Researcher: The target is an XRE family transcriptional regulator from Cytophagales.

Target sequence: MTQQQFMDFFQDVLISVYANIRDLREKQGFADPEEQDYLRGRLVSYEEILELFRMSARDTGINSRELGL

Starting nanobody: EVQLVESGGGLVQPGRSLTLSCAASGFTVELYIMGWYRQAPGKQRELVAAIFAGATRYADSVKGRFTISRDNAKNSIYLQMNSLRPEDTALYYCALNLQNYFSTNDAKWSYWGQGTQVTVSS

Structure prediction before any mutation:
Amino acid sequence: MTQQQFMDFFQDVLISVYANIRDLREKQGFADPEEQDYLRGRLVSYEEILELFRMSARDTGINSRELGL
Amino acid sequence: EVQLVESGGGLVQPGRSLTLSCAASGFTVELYIMGWYRQAPGKQRELVAAIFAGATRYADSVKGRFTISRDNAKNSIYLQMNSLRPEDTALYYCALNLQNYFSTNDAKWSYWGQGTQVTVSS
Repeated sequence: MTQQQFMDFFQDVLISVYANIRDLREKQGFADPEEQDYLRGRLVSYEEILELFRMSARDTGINSRELGL
Repeated sequence: EVQLVESGGGLVQPGRSLTLSCAASGFTVELYIMGWYRQAPGKQRELVAAIFAGATRYADSVKGRFTISRDNAKNSIYLQMNSLRPEDTALYYCALNLQNYFSTNDAKWSYWGQGTQVTVSS
């Protein structure tokens, strides 16, 4: 696996992650109250995972902005 | 109604630069995956660059030479093309992807502009 292949893979996954977050936020605009806790939990999970990437980037000396984080 | 209007194409010499613009209306560019595709005569349409949130993706052939960017205030995306080569000659399209799974397959992209021609020739 080349560095270029890894970066393409990482960016493609990150684009999909952001698109899923967008979809969840849109659903919050019309979801029933009983579904809101579920959507909120999913959003928190995405944010926690993104924060792990940001923390690991910082700890290893990687600029998270260069990665799209 | 969704509209995508490309501009900035033209005839340039190899090694020169161009900036393409795509003005969007009917949606907010910040909220969706946006990209540039190109199609040379007799070839399949290929992804050049895509952007969403803080993430970008480039075709291997343009990395280091082209930069995609987004201006949310102008509801526009751009393609800065440096060190242009004859093989960059193509019709360049702005495109919008409504999916939540990113794919470079052009069949997965929902809306397209009419394109702006870039010709790189001596």

Modeller: All structures and effects of edits here are inferred from computed predictions, not measured.

Researcher: Numbering sequentially along each chain, the binder's G54 sits in CDR2 and grazes target Y18 and G68. What does G54N do?

Modeller: Computed binding goes up, making this design the reference. Asparagine rests against both residues, probably filling space that glycine leaves empty.

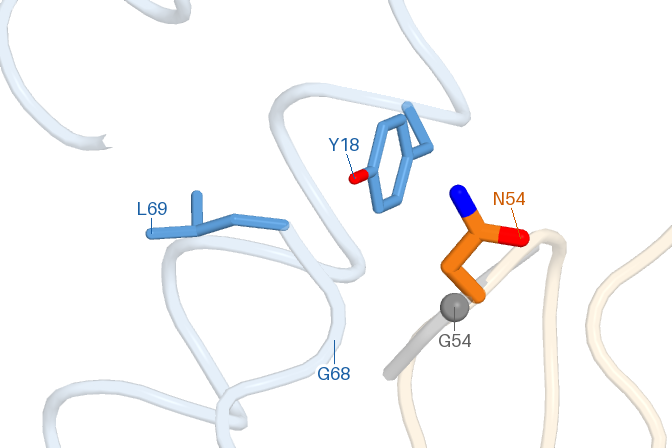
G54N beside target Y18, G68 and L69, with the old residue gray, the new one orange and the target's residues blue. Here and below, any dashes link polar atoms that lie close in one sampled model; the description keeps to bonds found in a majority of the models.

Researcher: In CDR3, L98 only brushes target R22. What about L98K?

Modeller: The predicted effect is negative, so leucine stays. Lysine makes the same marginal contact, leaving the drop unexplained, though a positive charge near arginine may be unwelcome.

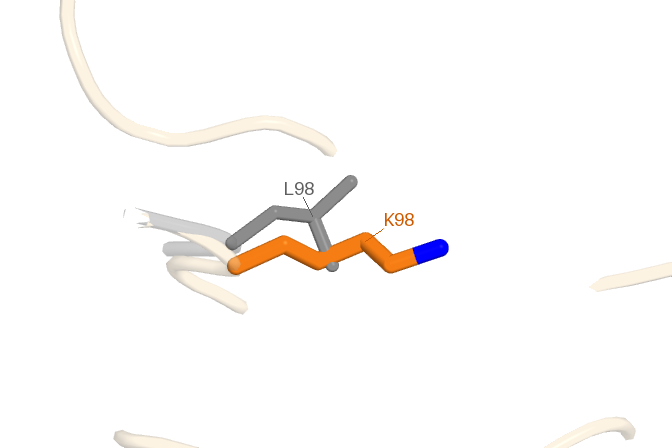
The L98K edit, with no target residue close enough to draw.

Researcher: CDR1's I33 contacts target I15, and N54 meets target Y18 and G68. CDR3's F102 lies against target D12 and I15, with a backbone hydrogen bond to S16. What happens with I33R, N54D and F102R together?

Modeller: Computed binding falls sharply, and the reference stands. The binder cannot be placed reliably. Charges around the nonpolar target I15 are a plausible cause, but this design cannot separate the edits.

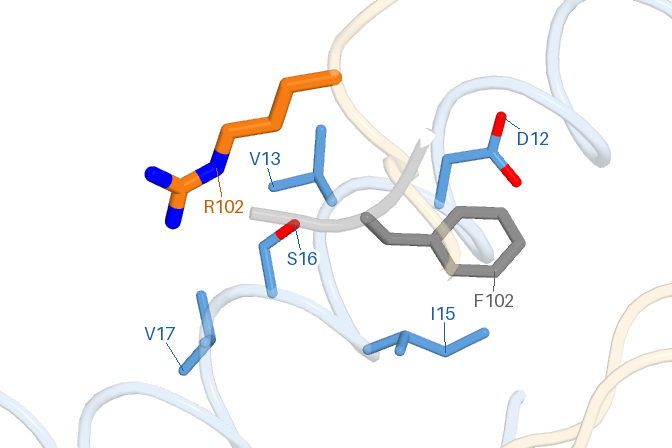
F102R laid onto the earlier design's pose, near target D12, I15 and S16.

Researcher: And F102W alone, at that same spot against target D12 and I15?

Modeller: The calculation strongly disfavors it, so F102 remains. Tryptophan keeps those contacts and adds a hydrogen bond to target D12, while binder N100 shifts its packing from target N20 to D23 and loses a hydrogen bond to N20. The larger ring may strain the loop's fit.

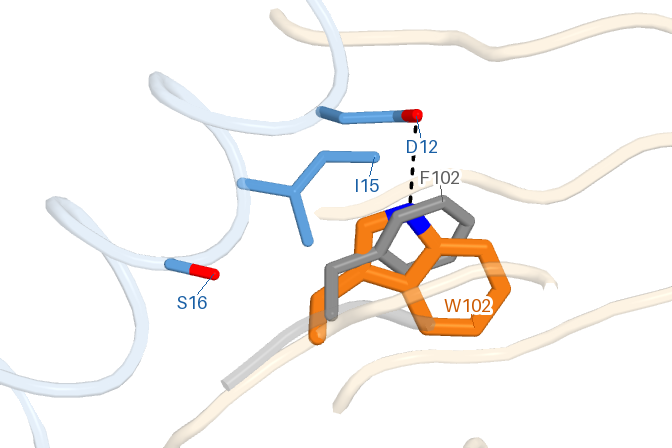
F102W with target D12, I15 and S16.

Researcher: What if that phenylalanine beside target I15 takes the edit F102R by itself?

Modeller: The predicted effect is strongly negative, and the edit is dropped. No dependable pose emerges, so this edit could suffice to explain the earlier combination. The site seems to need a nonpolar group of phenylalanine's size, despite the acidic target D12 nearby.

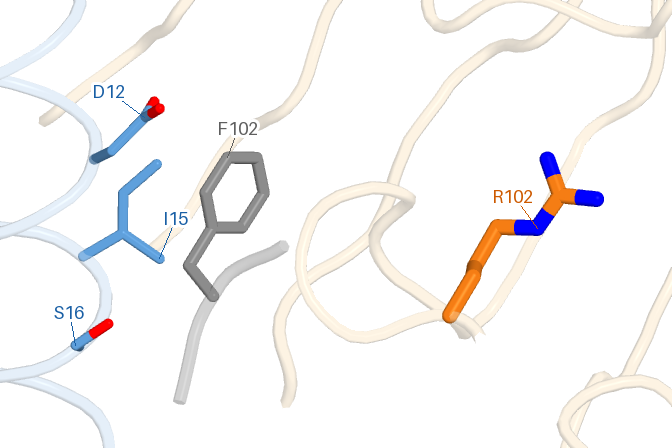
F102R superimposed on the earlier design's pose, with target D12, I15 and S16.

Researcher: Binder N54 touches target Y18 and G68, its neighbor A55 nestles against target L14, I15 and Y18, and CDR3's Q99 skims target A19 and R22. How do N54H, A55G and Q99L fare?

Modeller: Computed binding goes far down, and none is kept. The binder's placement becomes uncertain. Removing alanine's methyl from a hydrophobic patch could contribute, but the other edits may matter too.

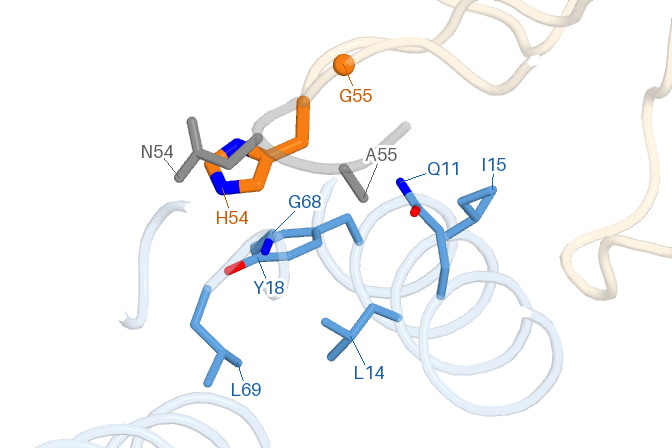
N54H and A55G near target L14, I15, Y18 and G68.

Researcher: CDR1's L31 has a backbone hydrogen bond to target R22. In CDR2, F52 contacts target Y18, A19 and R22, and A53 meets Y18. What comes of L31W, F52M and A53M?

Modeller: The calculation favors this design, which becomes the reference. W31 retains the backbone bond, M52 lies against target I15 and Y18, and M53 stays on Y18. Binder Y32 gains a hydrogen bond to target E26, and binder I33 reaches target A19. Flexible methionines may fit the helix surface better, though the gain belongs to the edits as a group.

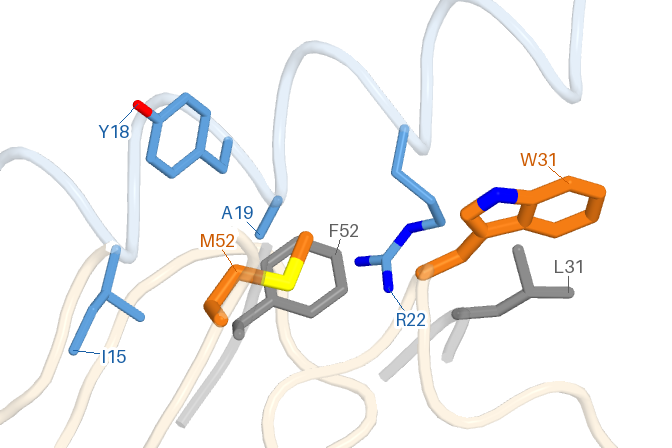
F52M and L31W with target I15, Y18, A19 and R22.

Researcher: Y32 in CDR1 now leans on target R22 and bonds to E26. What does Y32R change?

Modeller: Computed binding is about the same, so tyrosine stays. Arginine forms a salt bridge with target E26 but sits near the positive R22, and these effects may cancel. Binder W31 also picks up target I21.

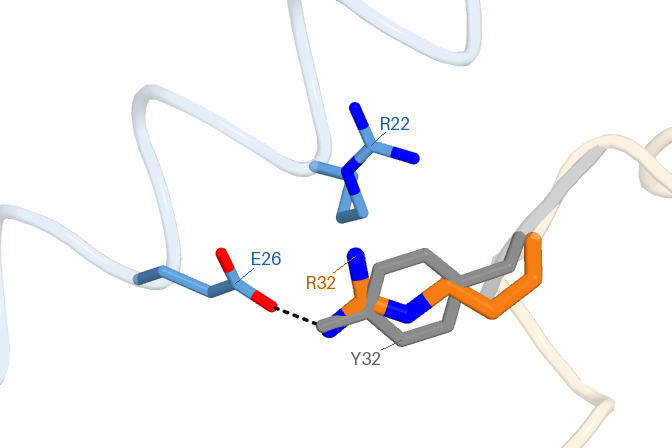
Y32R with target R22 and E26.

Researcher: Binder Q99 has a backbone hydrogen bond to target R22. How about Q99G?

Modeller: The predicted effect is positive, and G99 joins the reference. The backbone bond persists, so the contacts don't explain the gain. Glycine might let CDR3 adopt a more comfortable shape.

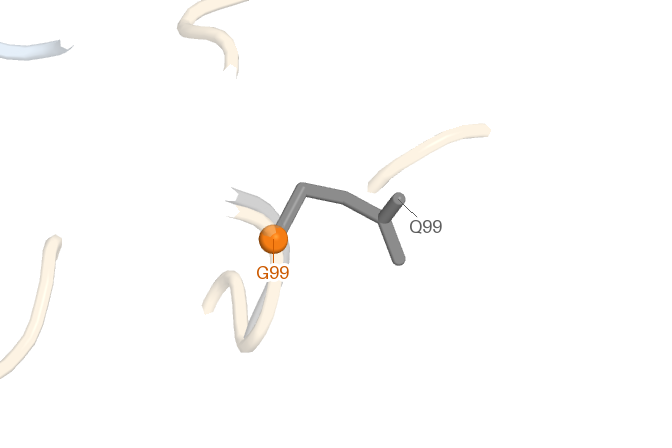
The Q99G edit, with no target residue near enough to show.

Researcher: Along CDR2, A55 touches target L14 and Y18, R57 forms salt bridges with target D8 and D12, and Y58 grazes D8. What about A55G, R57Y and Y58I?

Modeller: They are heavily disfavored by the calculation, leaving the reference as it is. There is no trustworthy pose to inspect. Losing the charge pairing and alanine's packing are likely contributors, although neither is isolated.

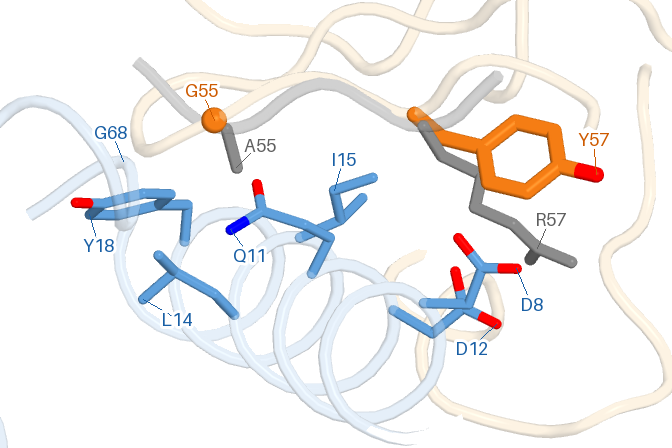
A55G and R57Y laid onto the earlier design's pose, near target D8, D12, L14 and Y18.

Researcher: Staying with that alanine against target L14 and Y18, what does A55Y do?

Modeller: Computed binding drops steeply, so A55 is retained. Tyrosine contacts target Q11 and I15 instead. Binder N100 gains a backbone bond to target S16, but T56 loses its own to target Q11, while I33 and R57 lose packing against target A19 and D12, respectively. The ring is probably too bulky, displacing CDR2.

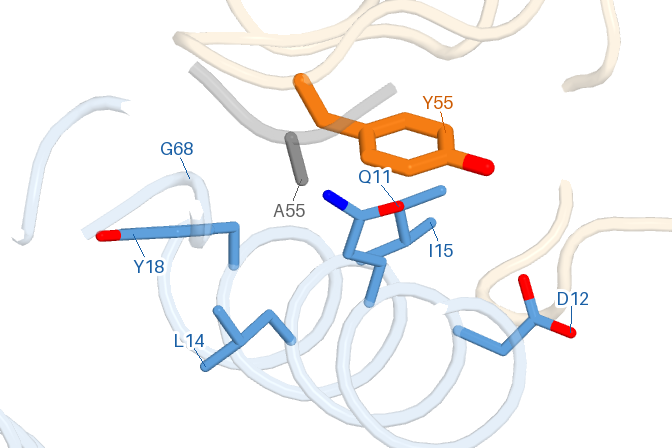
A55Y among target Q11, L14, I15 and Y18.

Researcher: Binder M52 now spans target I15, Y18 and A19. What follows from reverting it with M52F?

Modeller: The predicted effect is negative, which supports keeping methionine on its own merits. Phenylalanine touches the same residues, and binder A55 gains target I15, but W31 loses target R25 and I33 loses target A19. The rigid ring may keep its neighbors from settling.

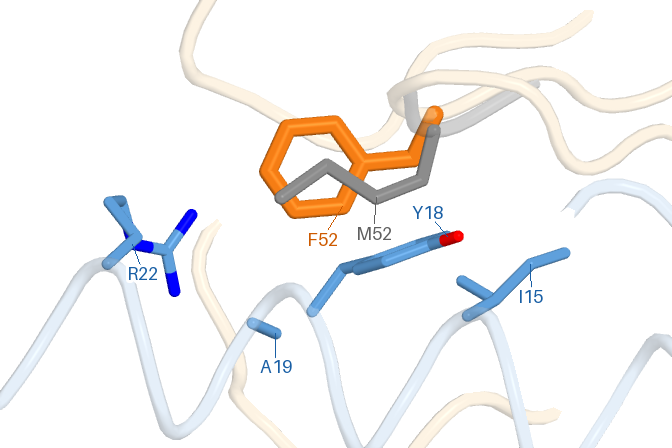
M52F with target I15, Y18, A19 and R22.

Researcher: Binder I33, M52 and M53 together cover target I15, Y18 and A19. What is the result of I33F, M52I and M53V?

Modeller: The calculation strongly disfavors the design, and the reference holds. No binding arrangement is predicted with confidence. The replacements are all hydrophobic, suggesting that shape matters here too, though no single edit can be blamed.

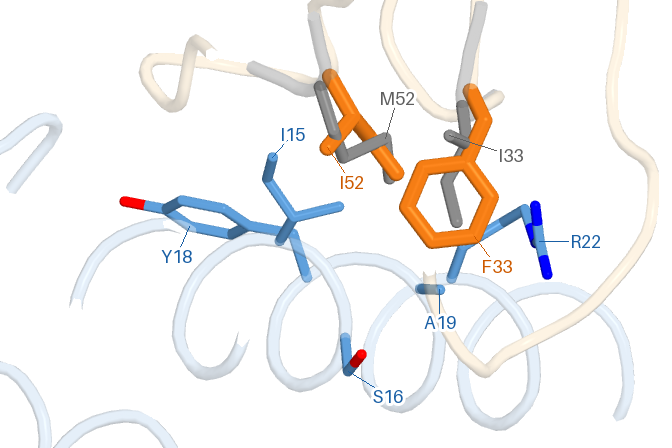
M52I and I33F near target I15, Y18 and A19.

Researcher: Binder N54 rests on target G68, R57 pairs with target D8 and D12, and L98 brushes target R22. And with N54T, R57M and L98R?

Modeller: Computed binding goes down a long way, so none carries forward. T54 adds a hydrogen bond to target G68's backbone, and R98 makes a backbone bond to target R22. M57 still touches the aspartates but cannot form salt bridges. That loss may outweigh the new bonds, and a positive charge at 98 is again suspect.

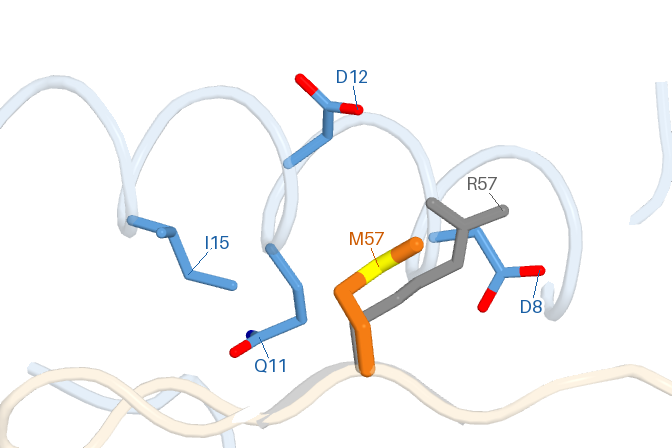
R57M with target D8, Q11, D12 and I15.

Researcher: Back at binder Y32, against target R22 and bonded to E26, what does Y32S do?

Modeller: The predicted effect is roughly neutral, and the reference keeps Y32. Serine has no lasting target contact. Binder W31 also loses its backbone bond to target R22, and N100 loses packing and a hydrogen bond with target N20, so these interactions appear dispensable here.

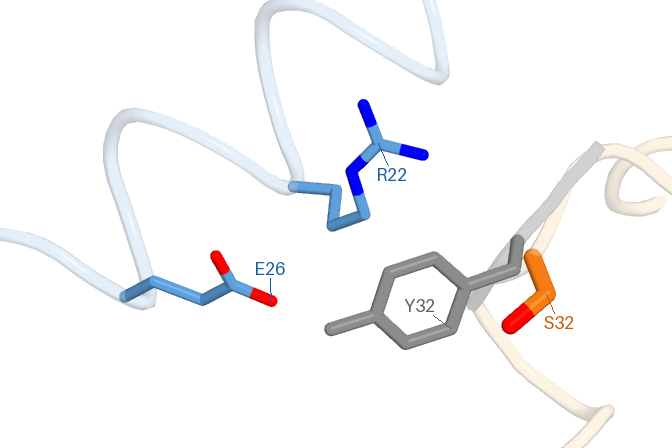
Y32S with target R22 and E26.

Researcher: T56 in CDR2 has a backbone hydrogen bond to target Q11. What about T56Q?

Modeller: Computed binding holds about level, so threonine stays. Glutamine preserves the bond, presumably because a backbone contact depends little on the side chain.

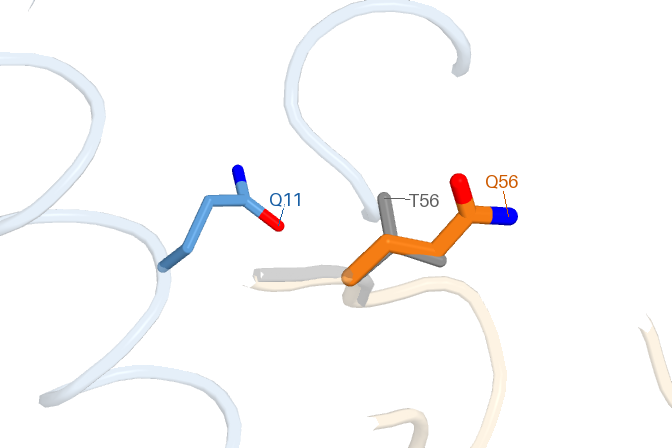
T56Q beside target Q11.

Researcher: Which design comes out best overall?

Modeller: The one carrying L31W, F52M, A53M, G54N and Q99G. Its computed binding is far above the starting nanobody's, and its interface is predicted with moderate confidence.

Final sequence: EVQLVESGGGLVQPGRSLTLSCAASGFTVEWYIMGWYRQAPGKQRELVAAIMMNATRYADSVKGRFTISRDNAKNSIYLQMNSLRPEDTALYYCALNLGNYFSTNDAKWSYWGQGTQVTVSS

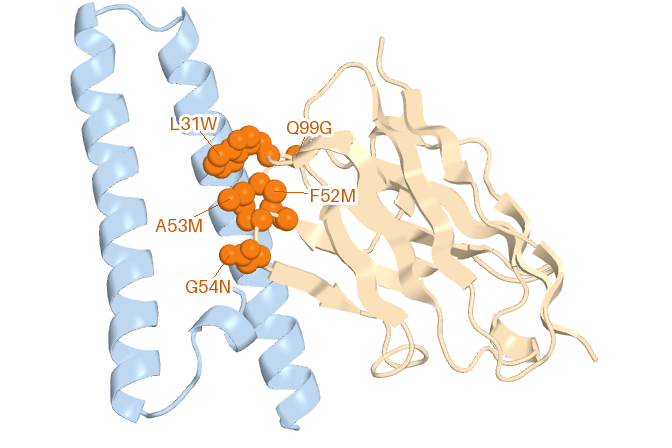
The whole final complex, with the target pale blue, the binder pale orange and side chains that differ from the start as orange spheres.

Researcher: What does this target want from a binder?

Modeller: The predictions favor closely fitted nonpolar side chains over target L14, I15, Y18 and A19: flexible methionine at binder position 52, small alanine at 55 and phenylalanine at 102. I33 and M53 share that patch, and positive R57 complements target D8 and D12, although evidence for these, as for W31, comes only from combined edits. Asparagine is favored at 54 beside target G68, and glycine at 99, while 32 and 56 tolerate the substitutions tried.

The calculation argues against a bulky ring at 55, tryptophan or arginine at 102, a positive charge at 98 and, less certainly, removing the charge at 57. Extra hydrogen bonds do not appear to make up for a poorer fit.